Stepwise changes to an antibody Fv against CopZ

The target is the copper chaperone CopZ from Maribacter.

Target sequence: MKIKALTLLLFIAFISCNSSKKSISSSDKTIVATTNNTAIILIEGMACQEGCANKIQTNLLQIDGIEEATISYEKAKGEVVFNPNKVSSETILKTITNTKVKDYVYTIKNVEIKK

Starting Fv, with heavy (HC) and light (LC) chains each numbered sequentially: VH: QVQLQQSGAELVKPGASVKLSCKASGYTFTNYYMYWVKQRPGQGLEWIGEIYPRKGVTNFNEKFKSKATLTVDKSSSTAYMQLSSLTSEDSAVYYCTRGSGGGYWGQGTLVTVSA VL: DIQMTQSPASLSVSVGETVTITCRASENILLQVAWYQQKQGKSPQLLVYAADELVDGVPSRFSGSGSGTQYSLKINSLQSEDFGSYYCQHHFRTPWTFGGGTKLEIK

Structure prediction before any mutation:
Amino acid sequence: MKIKALTLLLFIAFISCNSSKKSISSSDKTIVATTNNTAIILIEGMACQEGCANKIQTNLLQIDGIEEATISYEKAKGEVVFNPNKVSSETILKTITNTKVKDYVYTIKNVEIKK
Amino acid sequence: QVQLQQSGAELVKPGASVKLSCKASGYTFTNYYMYWVKQRPGQGLEWIGEIYPRKGVTNFNEKFKSKATLTVDKSSSTAYMQLSSLTSEDSAVYYCTRGSGGGYWGQGTLVTVSA
Amino acid sequence: DIQMTQSPASLSVSVGETVTITCRASENILLQVAWYQQKQGKSPQLLVYAADELVDGVPSRFSGSGSGTQYSLKINSLQSEDFGSYYCQHHFRTPWTFGGGTKLEIK
């Protein structure tokens, strides 16, 4: 009897965890309906859409509480729709500044929070 | 090797205008805002305004809105600031600076307004 | 306009001491603070941005901190090349404004 059978059981467990996460429906509907904010952020240091802007966008969209994120190299601008009860404006700005692509440095030039 | 090379010192009379230049090299000129900063002798730093070379969009500190005009020449990677209706209060060192990352500054241009 | 109130205006200190320079913003600026060093007759040099992000090549004895309206630049174990003027600046919203500066002098 080979020990390889134990590896297959771990693979099945990952599939089960993924399925249960997808079915969650929040009972906390009242907060979501009233509280999303929009951050309009001017961002310097992006060198292209694909390498820089899209990486920042991907990093933002992984954060719980970010509903939408659009980062434009051409406009040097990000627009982020978020639930302020789940994620802070500071976390959004730090995520942008901390995004690592080669030796590029991203800095915040201007921030406007619309409630 | 980002460089911002500014034009030479200016000695001008009250009521005249002067146009200062800032030639950028070592980076993609249209990817970054160019800022202008004033420093009077022995004084602190004042932000004058900015220009985004890709779009030609400008924004100014209200104090300088009627004093300064910002333009760019994308083909020569050069930013310009014109100062109009000069008075002794305009005697200062003027810096251009590129945002993002290393905080790149020109060497400054001394403007002296003297009767 | 957001005002940056910087203190102290000057310090007289010895090599090897630890220095803290502070800035208070008139409103929450969400960590959007830069710190500059300016030596006599030279252009300002960026040390820190986004409150605590140290620029590459700046010695690790420099550090920035703070949140909300209160921010600080700390210089541990001061070196002789650290004397000069220091400015905070917010980059949260235009117009950008600078603190009044701190002149750091050798005792």
């Amino acid at each position: 009897m080979k020990i390889k059978a134990l590896t297959l059981l771990l693979f099945i467990a990952f599939i089960s965890c993924n399925s249960s996460k997808k079915s969650i429906s929040s009972s906390d509907k009242t907060i979501v309906a009233t509280t999303n904010n929009t951050a309009i952020i001017l961002i310097e240091g992006m060198a292209c859409q694909e390498g820089c802007a899209n990486k920042i966008q991907t990093n933002l969209l992984q954060i719980d509480g970010i509903e939408e994120a659009t980062i434009s190299y051409e406009k040097a601008k990000g627009e982020v729709v978020f639930n302020p009860n789940k994620v802070s404006s500071e976390t959004i700005l730090k995520t942008i500044t901390n995004t690592k692509v080669k030796d590029y440095v991203y800095t915040i030039k201007n921030v406007e929070i619309k409630k | 090797q980002v460089q911002l090379q500014q034009s030479g010192a200016e000695l001008v009379k009250p009521g005249a205008s002067v146009k200062l230049s800032c030639k950028a090299s070592g980076y993609t000129f249209t990817n970054y805002y160019m800022y202008w900063v004033k420093q009077r002798p022995g004084q602190g730093l004042e932000w004058i305004g900015e220009i985004y070379p890709r779009k030609g969009v400008t924004n100014f500190n209200e104090k300088f809105k009627s004093k300064a005009t910002l333009t760019v020449d994308k083909s020569s990677s050069t930013a310009y600031m014109q100062l109009s209706s000069l008075t002794s209060e305009d005697s200062a060192v003027y810096y251009c600076t590129r945002g993002s990352g290393g905080g790149y500054w020109g060497q400054g241009t001394l403007v002296t307004v003297s009767a | 306009d957001i005002q940056m109130t910087q203190s102290p205006a000057s310090l007289s200190v010895s090599v090897g001491e630890t220095v803290t320079i502070t800035c208070r913003a008139s409103e929450n600026i969400l960590l959007q603070v830069a710190w500059y060093q300016q030596k006599q007759g030279k252009s300002p040099q960026l040390l820190v941005y986004a409150a605590d992000e140290l620029v590459d090549g700046v010695p690790s004895r420099f550090s920035g901190s703070g949140s909300g309206t209160q921010y600080s630049l700390k210089i541990n174990s001061l070196q002789s090349e650290d004397f000069g003027s220091y400015y905070c600046q917010h980059h949260f919203r235009t117009p950008w404004t600078f603190g009044g500066g701190t002149k750091l002098e050798i005792k």

All structures and binding outcomes here were predicted from models of the complex, not measured.

1. The first step combined HC Y35→H and G101→L. Y35 hydrogen-bonded to target E44 and packed against E44 and K109, while G101 grazed V105 and T107. Predicted affinity was lower, and the starting design remained the parent. L101 reached T107, but H35 made no stable contact, suggesting that histidine was too short.

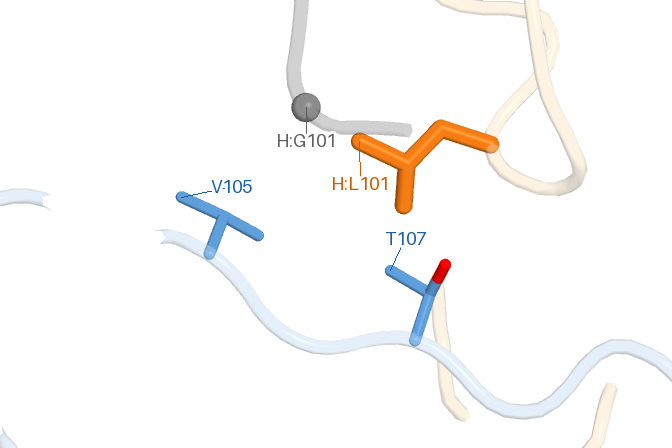
HC G101→L near target V105 and T107, with the old binder overlaid on the new pose (old side chain gray, new orange, target blue). Only one of the repeated predictions is pictured each time, with dashes for its possible hydrogen bonds; only those that persist from model to model count as bonds in the text.

2. HC Y33→F was paired with LC H91→S. Y33 lay against target E44 and K109, and H91 hydrogen-bonded to the I108 backbone. The pair was predicted to be beneficial and became the parent. F33 still packed on K109 and gained a backbone hydrogen bond to E44, while S91 kept the I108 bond. Either smaller side chain may have eased the fit against the target's strands.

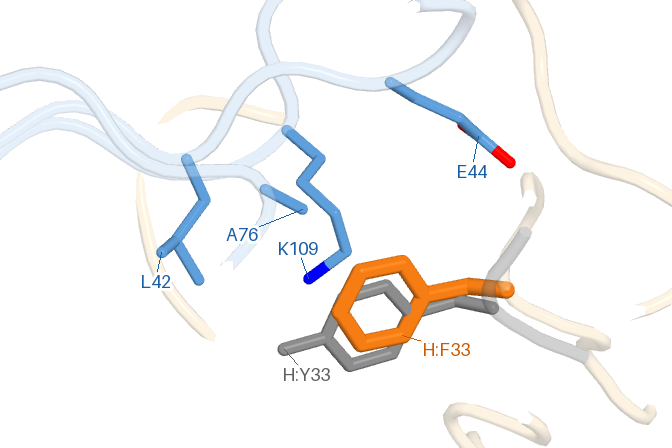
HC Y33→F with target L42, E44, A76 and K109.

3. Next came HC F33→K, HC Y35→H and LC E53→Y. F33 and Y35 both contacted target E44 and K109; E53 formed a salt bridge with K94 and touched T97. Predicted affinity was much lower, and the parent was kept. No reliable pose emerged, but a lysine beside K109 and the loss of both HC aromatic contacts were plausible causes.

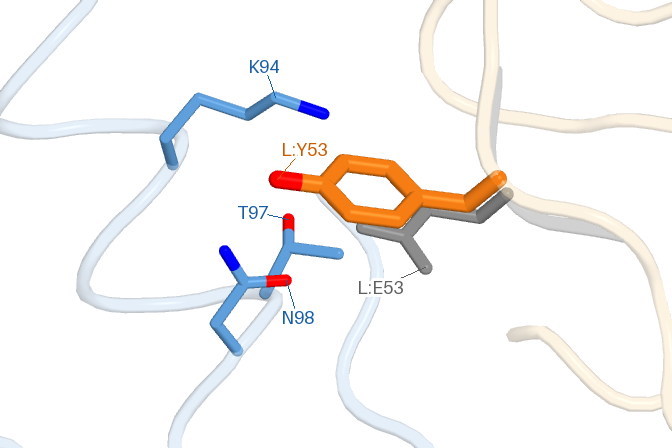
LC E53→Y, overlaid on the parent's pose, with target K94, T97 and N98.

4. HC N31→T and R54→Y altered two residues that hydrogen-bonded to target Y73, on which R54 also packed. The changes were predicted to be deleterious and were dropped. T31 now touched A47, and Y54 touched E74. Gains elsewhere apparently did not offset the loss of Y73 and some LC packing.

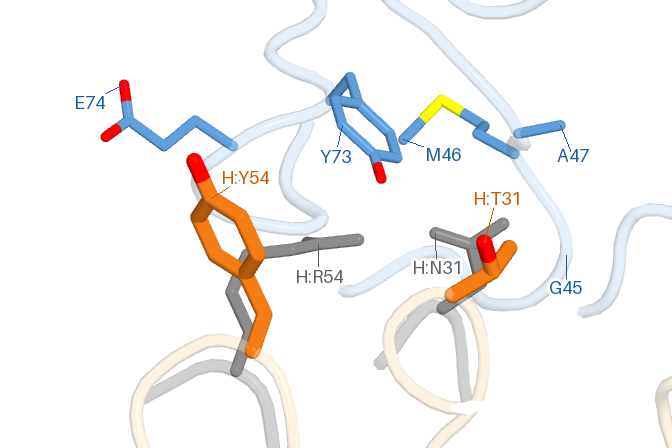
HC N31→T and R54→Y with target A47, Y73 and E74.

5. LC A50→V accompanied W96→Y. A50 lay just within reach of target K94 and T97, and W96 packed against K109 and hydrogen-bonded to its backbone. Predicted affinity fell sharply, so the parent stood. Without a credible pose, the two effects could not be separated.

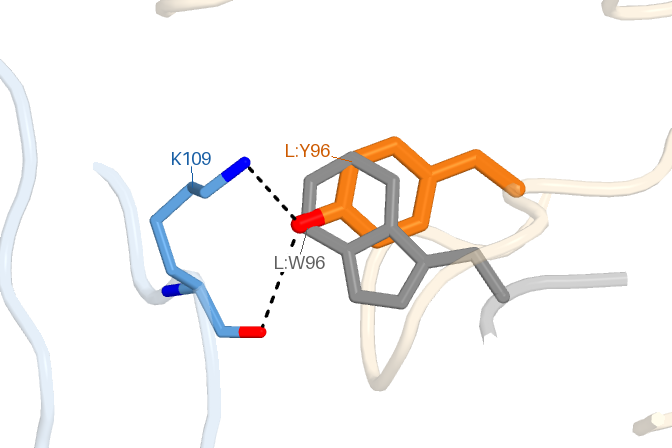
LC W96→Y with target K109.

6. LC W96→Y was tried again, with E53→N replacing the salt-bridge partner of target K94. Predicted affinity was higher, and this variant became the parent. N53 hydrogen-bonded to K94 and N98, and Y96 still packed on K109, although HC Y35 lost its bond to E44. Tyrosine's acceptance here suggested that A50→V had caused the trouble in step 5, perhaps by crowding the target helix.

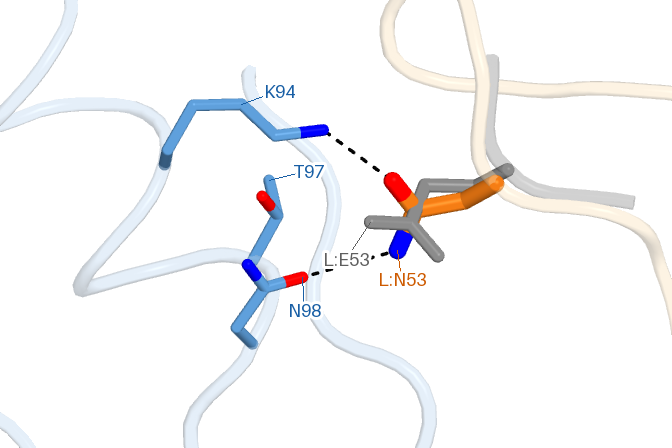
LC E53→N with target K94, T97 and N98.

7. HC Y35→S and LC Y96→N replaced two rings packed against target K109, to which Y35 now also hydrogen-bonded. The step was predicted to be deleterious and was not retained. N96 hydrogen-bonded to K109, but S35 lost contact. A polar bond was probably a poor substitute for rings covering the lysine's hydrocarbon stem.

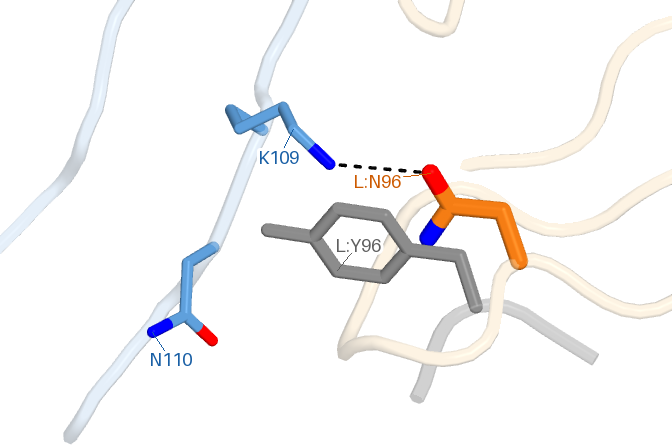
LC Y96→N with target K109 and N110.

8. The LC received L30→V, Y49→R and D52→Y. L30 packed against target S89, E90 and L93, Y49 covered V105 and T107, and D52 formed a salt bridge with K94. A large drop in predicted affinity left the parent in place. V30 lost S89, R49 lost T107, and Y52 had no lasting contact. Thinner packing and the missing charge pair may both have contributed.

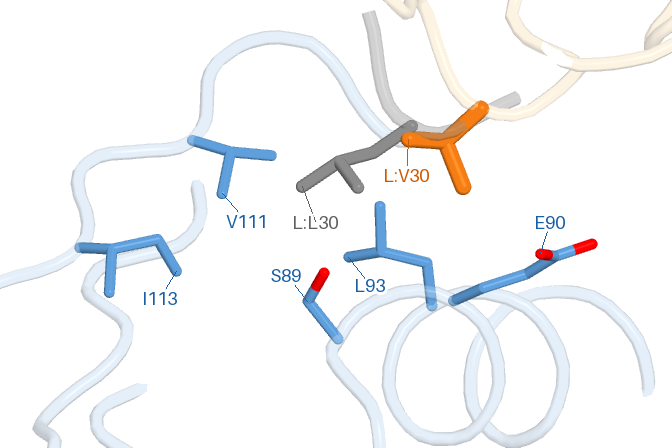
LC L30→V with target S89, E90 and L93.

9. HC G101→V was combined with LC S91→G. G101 only brushed target E44 and T107, whereas S91 hydrogen-bonded to the backbone at I108 and N110. The combination was predicted to be strongly deleterious and was discarded. V101 packed on E44 and T107, but G91 lost both bonds, possibly because glycine lacks a hydroxyl and loosens the loop. As in step 1, extra bulk at HC 101 added contact without a net benefit.

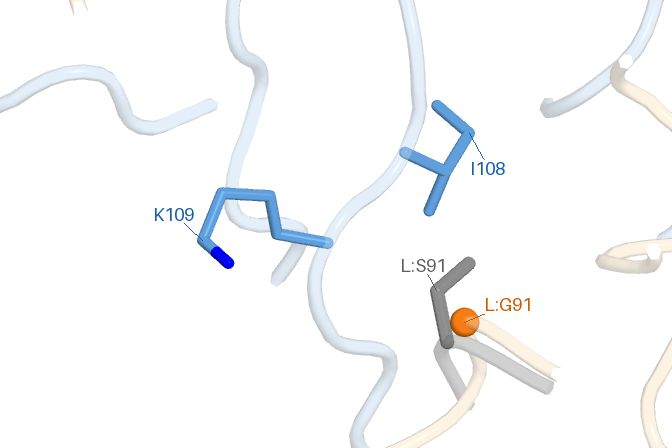
LC S91→G with target I108 and K109.

10. HC Y32→K and LC Y49→M exchanged tyrosines that rested on target G45 and on V105 and T107, respectively. Predicted affinity was far lower, and the parent was unchanged. The complex could not be modeled reliably; flexible chains may have been poor replacements for flat rings.

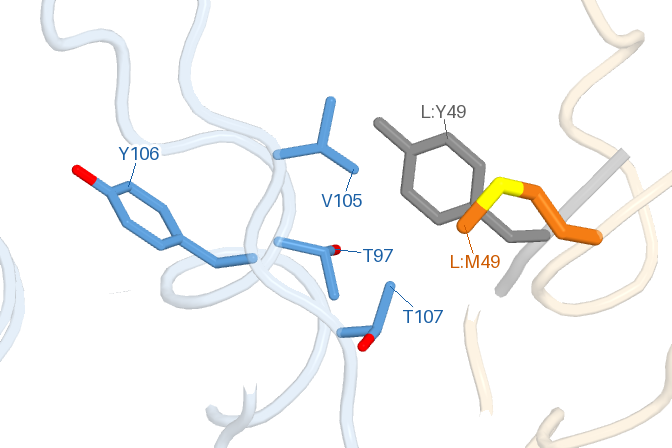
LC Y49→M with target T97, V105, Y106 and T107.

11. HC Y32→F altered the ring on target G45, and LC S91→Y the residue bonded to I108 and N110. The result was lower predicted affinity, and neither change was kept. F32 packed on both G45 and E44, whereas Y91 touched I108 but lost both hydrogen bonds, making it the likelier cause.

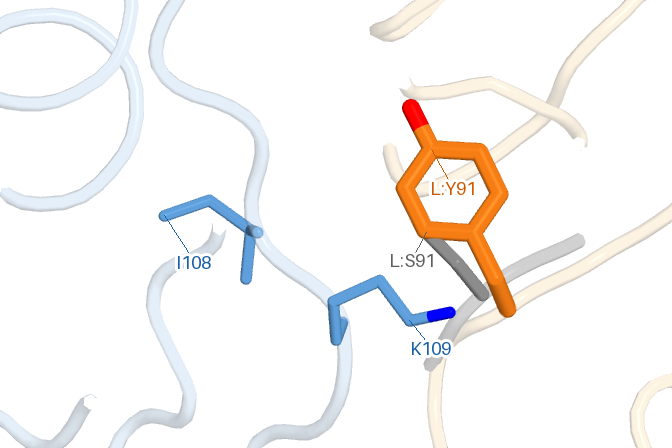
LC S91→Y with target I108 and K109.

12. HC F33→V and K55→E were made with LC R93→S. F33 packed on target E44 and K109, K55 formed a salt bridge with E74, and R93 scarcely met N110. This set was predicted to be strongly deleterious and was abandoned. V33 kept the backbone bond to E44 but no longer packed there, and S93 stayed peripheral. E55 placed an acid near E74, which may explain why neighboring HC Y52 and R54 also lost packing.

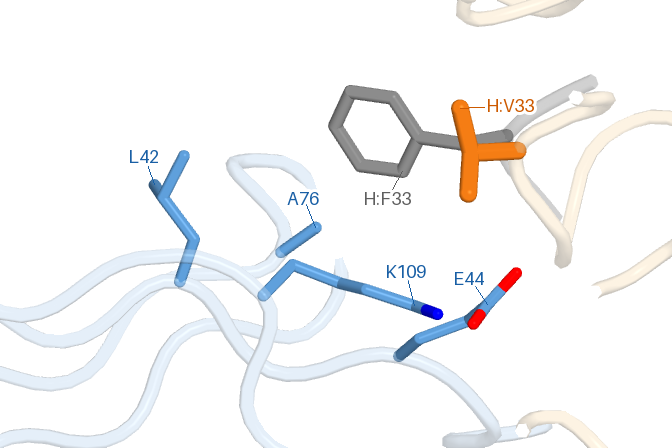
HC F33→V with target L42, E44, A76 and K109.

13. HC Y52→L and K55→Y accompanied LC D52→N. Y52 packed on target A76, while K55 and D52 formed salt bridges with E74 and K94. Predicted affinity declined, and the parent stayed. Y55 and N52 hydrogen-bonded to those same partners, but L52 lost contact. The missing ring or the neutralized aspartate could have been responsible.

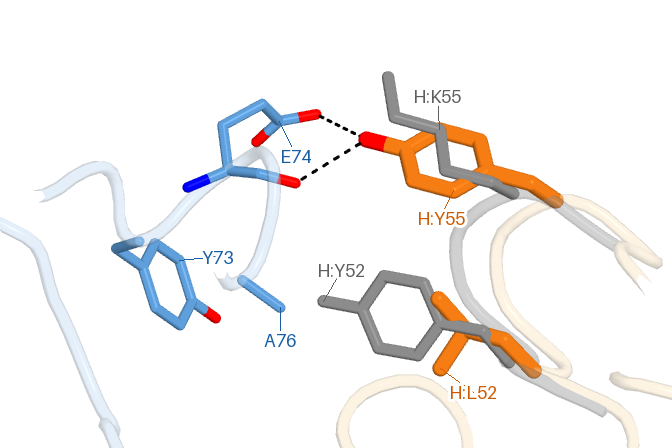
HC K55→Y and Y52→L with target Y73, E74 and A76.

14. HC Y32→K returned alongside Y35→Q, replacing the tyrosines on target G45 and K109. Predicted affinity was much lower, so the variant was set aside. As with the earlier K32 variant, no dependable pose was found. Every previous replacement of Y35 had also accompanied a decline, so both changes were suspect.

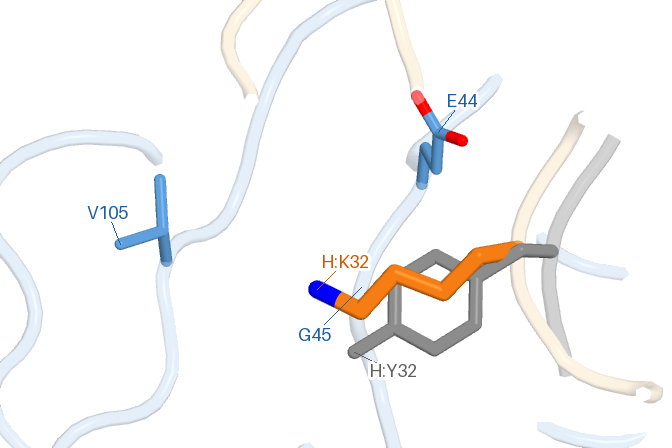
HC Y32→K with target E44, G45 and V105.

15. HC F33→D replaced the ring on target E44 and K109, and LC D52→G removed the partner of K94. The two were predicted to be deleterious and were not carried forward. D33 formed a salt bridge with K109 but sat close to the like charge of E44, and G52 lost contact. Repulsion and lost contacts probably outweighed the new charge pair.

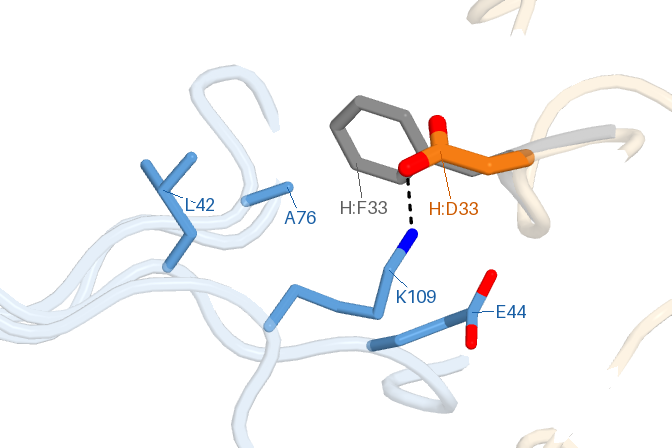
HC F33→D with target L42, E44, A76 and K109.

16. HC K55→L and G56→D were joined by LC F92→Y. K55 paired with target E74, G56 had no stable contact, and F92 held V111 through packing and a backbone hydrogen bond. Predicted affinity rose, giving a new parent. Y92 kept both interactions, L55 only skimmed E74 and K75, and D56 stayed clear of the target. These contacts did not explain the gain, but the E74 salt bridge appeared dispensable.

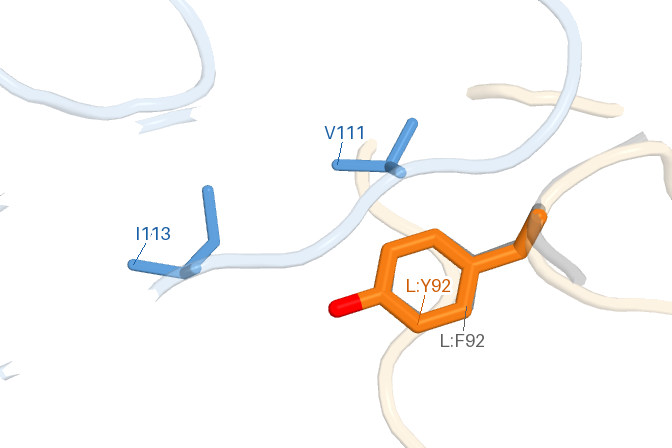
LC F92→Y with target V111 and I113.

17. LC L31→N, Q32→I and Y96→Q were tested together. L31 packed on target E90 and K94, Q32 on L93 and I108, and Y96 on K109, with a hydrogen bond to the N110 backbone. They were predicted to be deleterious, and the parent was retained. I32 preserved its packing, and N31 hydrogen-bonded to E90 but lost K94. Q96 hardly reached K109, and HC Y35 lost its bond there, again suggesting a need for a ring at LC 96.

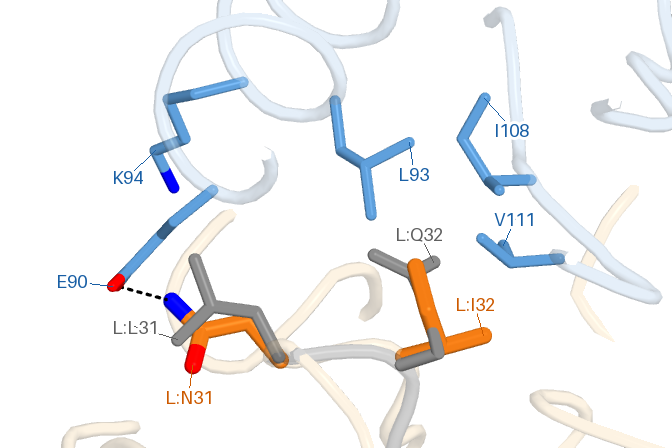
LC Q32→I and L31→N with target E90, L93, K94 and I108.

The best design came from step 16. It carried HC Y33→F, K55→L and G56→D with LC E53→N, H91→S, F92→Y and W96→Y. Its interface was modeled with confidence, and its predicted affinity was much higher than at the start.

Final sequence: VH: QVQLQQSGAELVKPGASVKLSCKASGYTFTNYFMYWVKQRPGQGLEWIGEIYPRLDVTNFNEKFKSKATLTVDKSSSTAYMQLSSLTSEDSAVYYCTRGSGGGYWGQGTLVTVSA VL: DIQMTQSPASLSVSVGETVTITCRASENILLQVAWYQQKQGKSPQLLVYAADNLVDGVPSRFSGSGSGTQYSLKINSLQSEDFGSYYCQHSYRTPYTFGGGTKLEIK

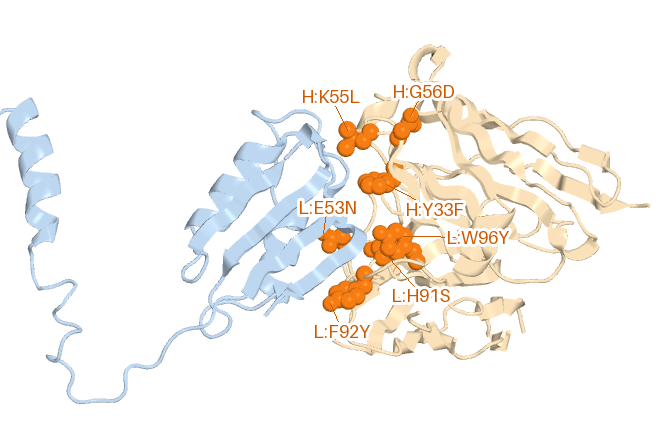
The final complex, with the target pale blue, the binder pale orange and the changed side chains as orange spheres.

Although no change was tested alone, the predictions favor aromatic rings around target K109, supplied by HC F33, HC Y35 and LC Y96. They also favor rings at HC 32 over target E44 and G45, HC 52 on A76, and LC 49 across T97, V105 and T107. The target strand from I108 to V111 offers backbone hydrogen bonds, best met by a small serine at LC 91 and the backbone of an aromatic residue at LC 92. The target helix bearing E90, L93 and K94 suits leucines at LC 30 and 31, aspartate at LC 52 and asparagine at LC 53, while target Y73 suits the hydrogen bonds of HC N31 and R54.

The predictions argue against trading these rings for short or charged side chains, adding bulk at LC 50, LC 91 or HC 101, placing glycine at LC 91, and introducing acids at HC 33 or 55, beside target E44 and E74.